Minibinder mutants against a Bacillaceae peptidyl-tRNA hydrolase

The target is peptidyl-tRNA hydrolase from Bacillaceae: MDNEVIQYFVVNSDLKMEPGKVAAQVAHAATISTINMVSANNCQFPDYFDYFVEWYQAGMSKIVLKGTETELYKLKENGFYSIRDRSFSHLPDGALTVVSLPPMPRLIGQRFIGEFSLY

The starting minibinder is: SYYARRYRRARRFFRRGKRDAEKKGYKSLHVHINFLLARQLFQRLIAGLRVEIKKETNPKKKKEDKESLKGAKKLLKEVKKILKEVEKARQ

The two are predicted to dock like this:
């Protein structure tokens, strides 16, 4: 259980997205994260590729969490992937909707997302 | 060493993938993707080992890493052979 490899997502609860929108945004983040992980020349987290392969074999478990916009921006400072959506903001880049982490063991994940609640 | 542990983990996952292929067969997309990922895993490990061996000064660790490199190259060759068989079966 503690060694289980999971991909974590944190959604911006301040936006009050409808469940279908949350599902679409998380799917988008998962797609981009996976493309990046398998891109040998452009992978942002190359040391996590071993976890990525393990995660794939084990069934690609995912957990969706929620946080405030401020918490998501702080989490993003680690360099994790993030998705923005113009439909929620007048800002040129739109609102930050999801931060996604590369697949990682639960114990490592707790260091980043231990204070976040389930969506 | 760090790379010796990574090699043993990669080897274990490759062996699990072979057992999965025995159950599902070579026409399975999941089996094909698993071996594509295994190929990349060993390629990345070999690249990292070559860099680490050049800069490692501890003789014991350097020997471990050289043994891991030899093993990783052997398994990469095996994965490439399996992928040819998988691709043939899926035609």
């Amino acid at each position: 259980m503690d060694n289980e490899v999971i991909q974590y997502f944190v959604v911006n609860s301040d936006l009050k997205m409808e469940p279908g929108k949350v599902a679409a945004q998380v799917a988008h983040a998962a797609t981009i994260s996976t493309i990046n992980m398998v891109s040998a020349n452009n992978c942002q987290f190359p040391d996590y590729f071993d976890y990525f392969v393990e995660w794939y074999q084990a069934g690609m478990s995912k957990i969706v969490l929620k946080g405030t916009e401020t918490e998501l921006y702080k989490l993003k400072e680690n360099g994790f992937y993030s998705i923005r959506d113009r439909s929620f903001s007048h800002l040129p880049d739109g609102a930050l909707t999801v931060v996604s982490l590369p697949p990682m063991p639960r114990l490592i994940g707790q260091r980043f997302i231990g204070e976040f609640s389930l969506y | 060493s760090y790379y010796a542990r990574r090699y043993r983990r990669a080897r274990r996952f490759f062996r699990r993938g072979k057992r999965d292929a025995e159950k599902k067969g070579y026409k399975s997309l999941h089996v094909h993707i698993n071996f594509l990922l295994a190929r990349q895993l060993f390629q990345r490990l070999i690249a990292g080992l070559r860099v680490e061996i050049k800069k490692e000064t501890n003789p014991k660790k350097k020997k471990e890493d050289k043994e891991s490199l030899k093993g990783a190259k052997k398994l990469l060759k095996e994965v490439k052979k399996i992928l040819k068989e998988v691709e043939k079966a899926r035609q």

Nothing here is measured at the bench; all structures and effects on binding are computed predictions.

1. The starting design is the first template. In its first helix, Arg6 forms a salt bridge with target Asp50. How does Arg6Gln look for binding? Result: Poor; predicted binding deteriorates. The mutant cannot be placed reliably on the target, so its contacts are unknown. Neutral glutamine cannot form a salt bridge, which probably explains the loss.

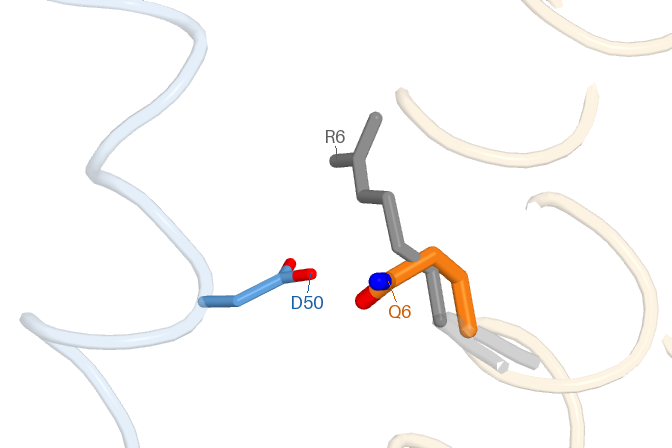
Arg6Gln beside target Asp50, with the old side chain in gray, the new one in orange and the target residue in blue. Dashes in these pictures mark polar contacts in a single prediction; the description keeps to bonds found in a majority of the models.

2. Asn34, in the binder's second helix, hydrogen bonds to target Gln57. Does Asn34Glu confer improved recognition of the target? Result: Yes, predicted recognition improves greatly, and this mutant becomes the template. Glu34 keeps the bond and also rests against target Tyr56, to which binder His30 gains a hydrogen bond. A longer, charged hydrogen bond acceptor may engage Gln57 more effectively.

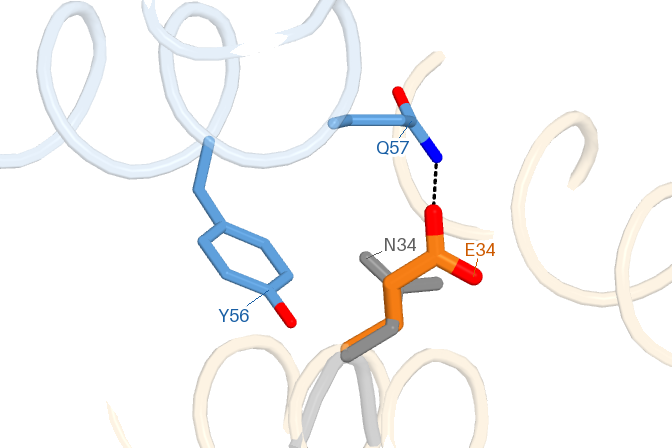
Asn34Glu with target Tyr56 and Gln57.

3. Binder Ile33, in the second helix, lies against target Tyr56. Would you keep the Ile33Tyr mutant or drop it? Result: Drop it; modelled binding suffers. Tyr33 touches the same residue, so the contacts do not explain the decline.

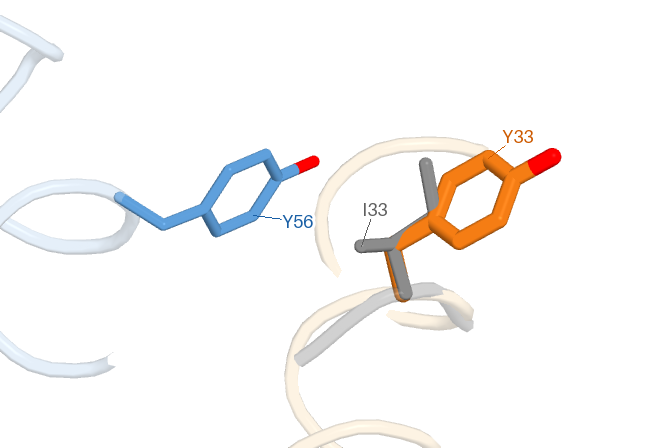
Ile33Tyr beside target Tyr56.

4. The template's Glu34 touches target Tyr56 and hydrogen bonds to Gln57. How does Glu34Lys look for binding? Result: Very poor; computed binding deteriorates sharply, with no dependable arrangement of the complex. Lysine reverses the charge and cannot accept a hydrogen bond, and either difference could be responsible.

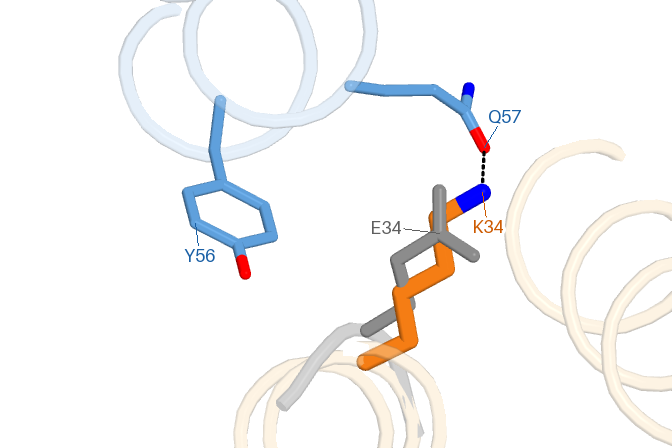
Glu34Lys with target Tyr56 and Gln57.

5. In the template's first helix, Arg9 leans on target Tyr51 and forms a salt bridge with Glu54. Does Arg9Leu improve recognition of the target? Result: No, predicted recognition is far worse. Leu9 makes no lasting contact with the target. It is probably too short to reach, and it has no charge to offer an acidic partner.

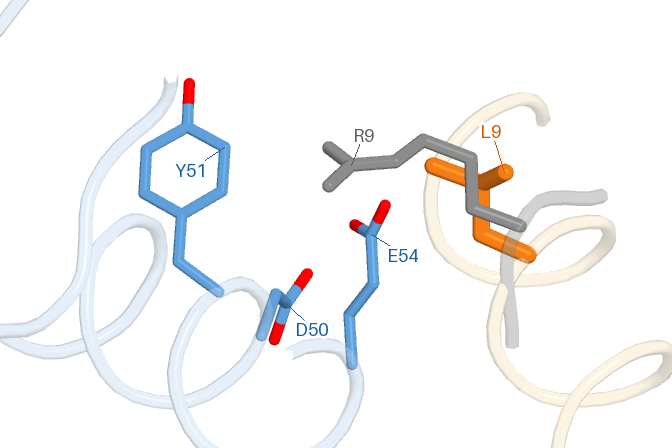
Arg9Leu with target Asp50, Tyr51 and Glu54.

6. Binder Leu37, in the second helix, sits against target Val53 and Tyr56. Would you keep or drop Leu37Ile? Result: Drop it; binding is expected to suffer badly, and the binder's placement becomes uncertain. Isoleucine is similarly hydrophobic but branches nearer the backbone, which suggests that this site depends on leucine's particular shape.

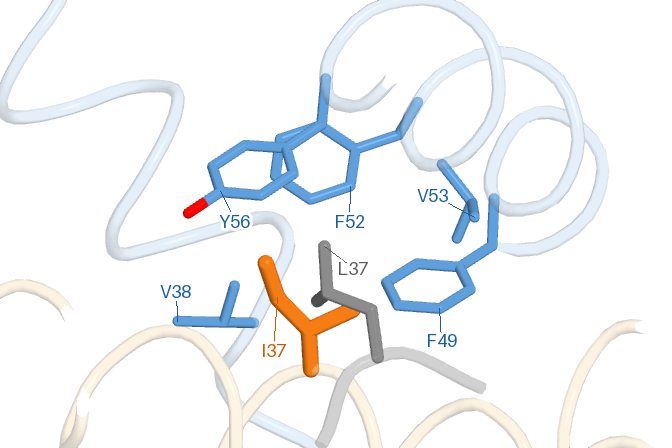
Leu37Ile among target Val38, Phe49, Phe52, Val53 and Tyr56.

7. Arg16, in the binder's first helix, touches target Gln57. How does Arg16Gln look for binding? Result: Unremarkable, with predicted binding about the same, so the template retains arginine. Gln16 also touches Gln57, implying that this contact needs no positive charge.

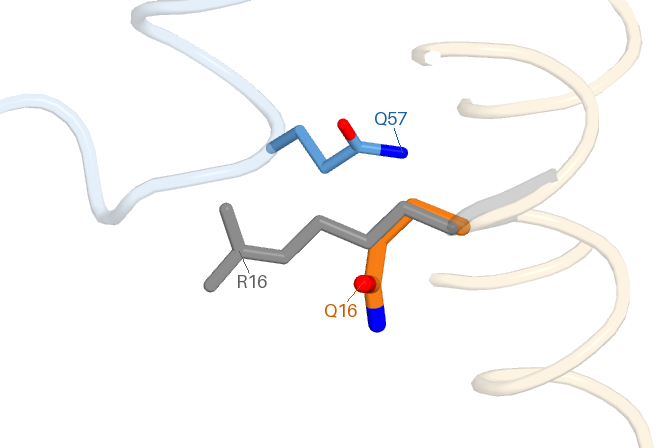
Arg16Gln beside target Gln57.

8. Binder Phe13, in the first helix, packs against target Val53 and Gln57 and makes a backbone hydrogen bond to the latter. Does Phe13His confer better recognition? Result: No, modelled recognition worsens greatly. His13 keeps Val53 and the backbone bond, touches target Glu54, and trades packing against Gln57 for another hydrogen bond to it. Binder Arg6 gains contacts with target Asp47 and Asp50, and binder Arg9 pairs with Asp50, but binder Leu37 loses Val53. The added contacts apparently cannot make up for a smaller, more polar ring beside a hydrophobic patch.

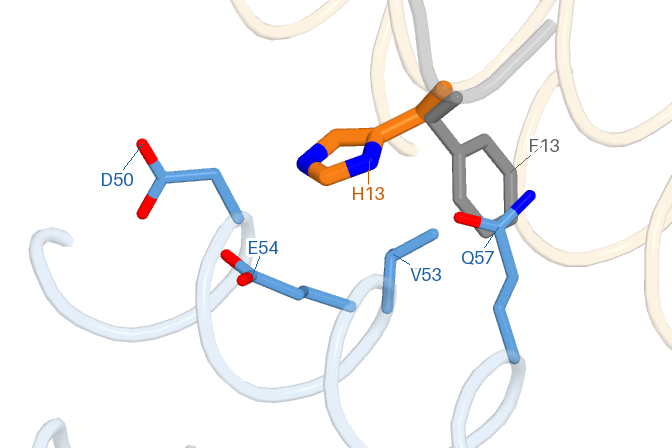
Phe13His with target Asp50, Val53, Glu54 and Gln57.

9. Binder Glu34 lies against target Tyr56 while hydrogen bonding to Gln57. Would you keep the Glu34Met mutant or drop it? Result: Drop it; predicted binding suffers heavily. Met34 touches Gln57 but loses both the hydrogen bond and Tyr56. Binder Arg9 gains a salt bridge to target Asp50, and binder Leu37 reaches target Phe52, yet losing the carboxylate seems to outweigh both gains.

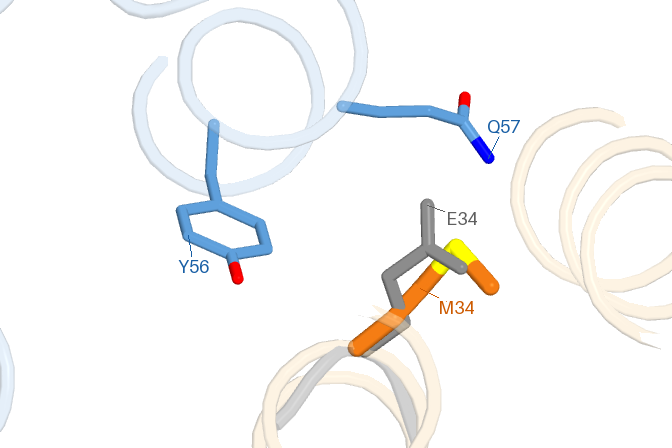
Glu34Met with target Tyr56 and Gln57.

10. The template's Phe13 meets target Val53 and Gln57, with a backbone hydrogen bond to Gln57. How does Phe13Tyr look for binding? Result: Promising: computed binding improves, and this mutant becomes the template. Tyr13 preserves all those contacts. Binder Leu37 now reaches target Phe52, and binder Glu34 shifts its packing from target Tyr56 to Gln57. The new hydroxyl has no evident hydrogen bond partner on the target, so the gain may come from subtle repacking around a retained six-membered ring.

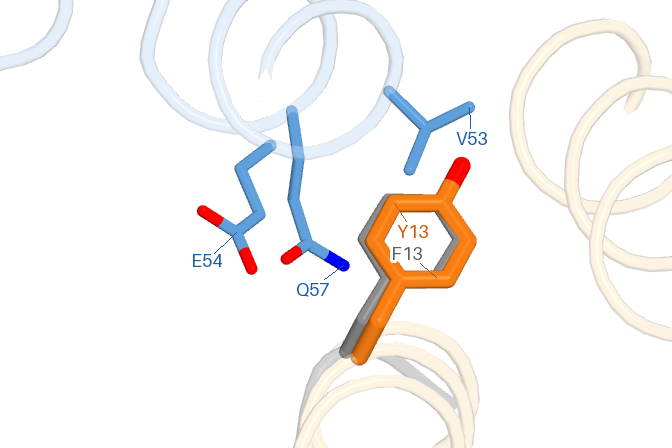
Phe13Tyr with target Val53, Glu54 and Gln57.

11. Leu41, in the binder's second helix, nestles against target Phe49, Asp50 and Val53. Does Leu41Ile confer improved recognition? Result: No, predicted recognition falls steeply. Ile41 keeps Phe49 and Asp50 but loses Val53. Moving the branch toward the backbone probably leaves a gap in the hydrophobic packing.

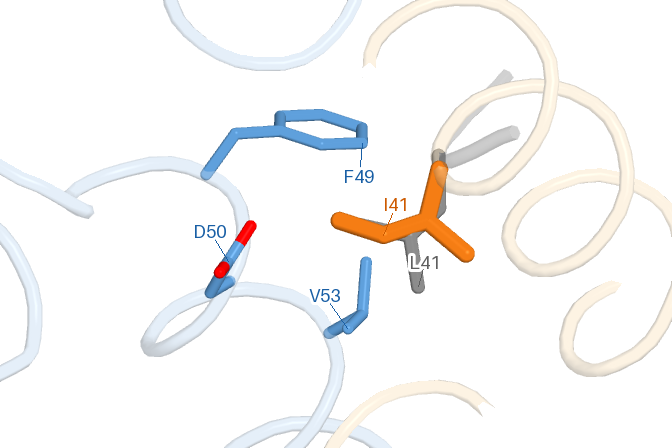
Leu41Ile with target Phe49, Asp50 and Val53.

12. Binder Arg44, in the second helix, hydrogen bonds to the backbone of target Met37 and Ala40 and lies against Phe49. Would you keep or drop Arg44Glu? Result: Drop it; modelled binding suffers severely, and no trustworthy complex emerges. Arginine can donate hydrogen bonds to backbone carbonyls, whereas glutamate cannot, so the mutation likely removes an anchor.

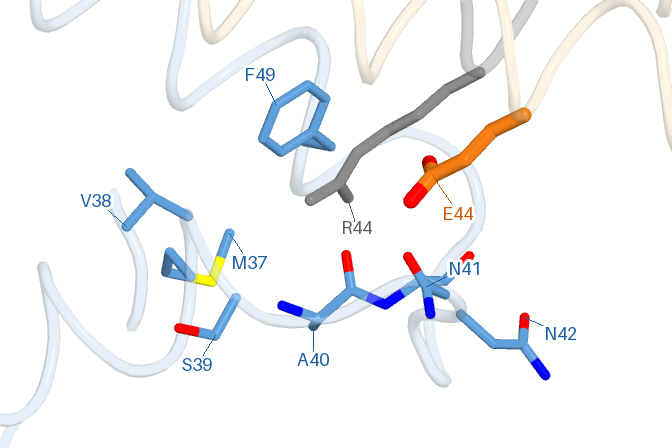
Arg44Glu with target Met37 through Asn42, and Phe49.

13. Binder Leu37 now contacts target Phe52, Val53 and Tyr56. How does Leu37Ala look for binding? Result: Very poor; predicted binding is much weaker, and the binder's position is too uncertain to assign contacts. A lone methyl group presumably cannot fill the space that leucine occupies among these side chains.

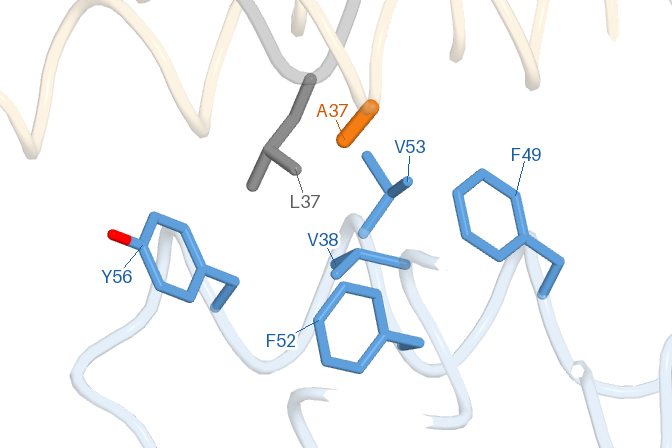
Leu37Ala among target Val38, Phe49, Phe52, Val53 and Tyr56.

14. Binder Arg16 still rests against target Gln57. Does Arg16Leu improve recognition of the target? Result: No; computed recognition is essentially unaffected, and Arg16 stays. Leu16 maintains the contact. Charged, neutral polar and hydrophobic residues all fare alike here, suggesting that this side chain contributes little specificity.

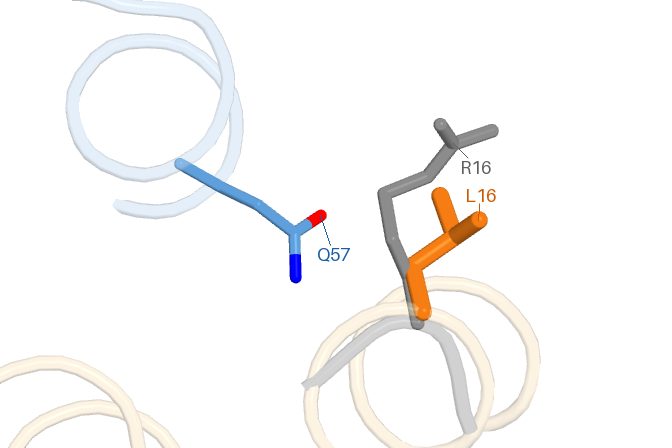
Arg16Leu beside target Gln57.

15. In the template carrying Tyr13, Arg9 forms salt bridges with target Asp47, Asp50 and Glu54 and touches Tyr51. Would you keep or drop Arg9Leu in this setting? Result: Drop it; predicted binding again suffers greatly. Leu9 finds no consistent partner on the target. The same outcome in both templates supports the inference that this acidic cluster calls for a long, positive side chain.

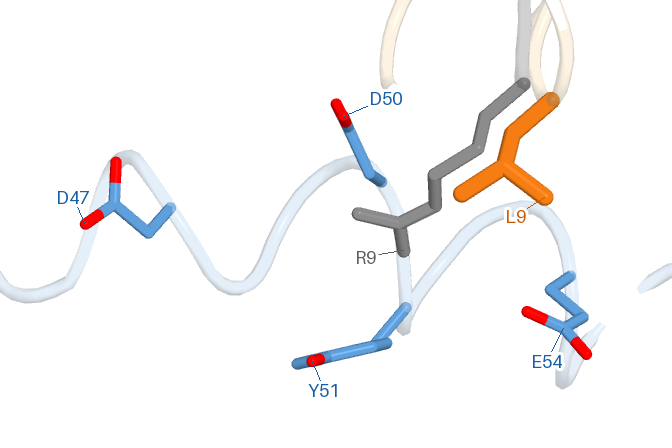
Arg9Leu with target Asp47, Asp50, Tyr51 and Glu54.

16. Binder Glu34 now both packs against target Gln57 and hydrogen bonds to it. How does Glu34Leu look for binding? Result: Very poor; modelled binding deteriorates markedly. Leu34 touches target Tyr56 and Gln57 without a hydrogen bond. As with methionine, nonpolar contact appears to be no substitute for the polar interaction.

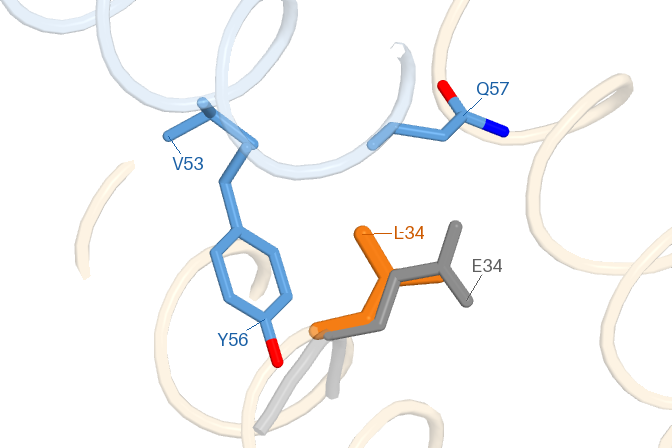
Glu34Leu with target Val53, Tyr56 and Gln57.

17. The template's Leu41 sits against target Phe49, Asp50 and Val53. Does Leu41Arg confer improved recognition? Result: No, recognition is predicted to be far worse. Arg41 keeps those neighbours and adds salt bridges to target Asp50 and Glu54. Binder Tyr2 gains packing against target Asp47, while binder Arg9 loses target Tyr51. The contacts alone do not explain so large a decline. Perhaps partly burying a charge beside Phe49 and Val53 costs more than the salt bridges return.

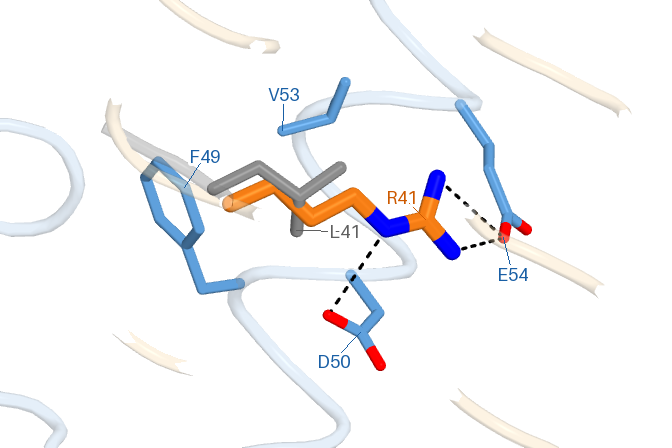
Leu41Arg with target Phe49, Asp50, Val53 and Glu54.

18. Binder Glu34 engages target Gln57 through packing and a hydrogen bond. Would you keep the Glu34Ser mutant or drop it? Result: Drop it; computed binding suffers, though less than with leucine. Ser34 keeps the hydrogen bond but not the packing, and binder His30 no longer rests on target Tyr56. The bond seems to supply part of glutamate's advantage, with length or charge supplying the rest.

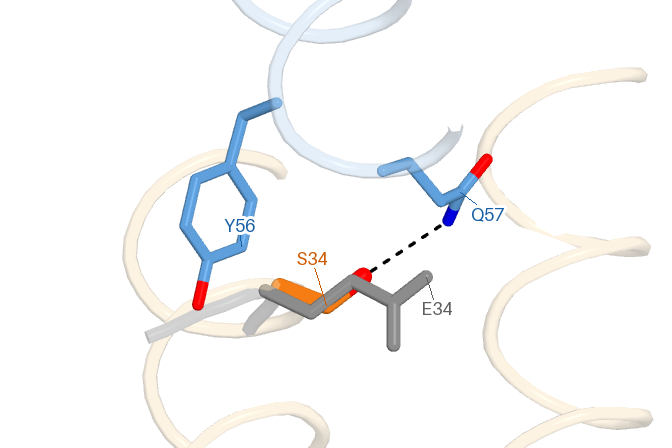
Glu34Ser with target Tyr56 and Gln57.

The best design in the series is Phe13Tyr/Asn34Glu, predicted to bind far better than the start: SYYARRYRRARRYFRRGKRDAEKKGYKSLHVHIEFLLARQLFQRLIAGLRVEIKKETNPKKKKEDKESLKGAKKLLKEVKKILKEVEKARQ

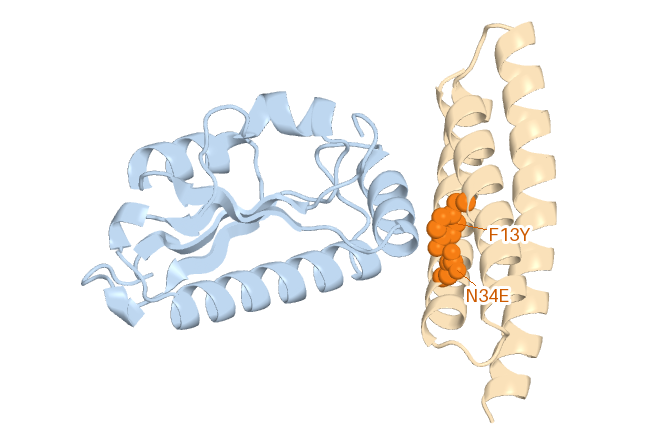
The final complex, with the target in pale blue, the binder in pale orange, and the binder's Tyr13 and Glu34 side chains as orange spheres.

Against this target, the predictions favor a closely fitted hydrophobic centre. Binder Leu37 and Leu41 together cover target Phe49, Phe52, Val53 and Tyr56, and leucine is preferred over isoleucine at both positions, over alanine at 37 and over arginine at 41. Nearby, binder position 13 does best with a large aromatic ring, tyrosine ahead of phenylalanine and histidine far behind, while position 33 prefers isoleucine to tyrosine.

Around that centre, the predictions favor long polar side chains matched to their partners. Binder Arg6 and Arg9 meet the target's acidic cluster of Asp47, Asp50 and Glu54, and binder Arg44 hydrogen bonds to the target backbone at Met37 and Ala40. At binder position 34, glutamate is the best partner tried for target Gln57, ahead of shorter polar, hydrophobic and positive residues. Binder position 16 is tolerant, and Tyr2, His30 and Gln40 also touch the target but remain untested. The changes to avoid, by these predictions, are reshaping the central leucines, removing the anchoring arginines or the carboxylate at 34, and adding polar contacts at the expense of hydrophobic fit.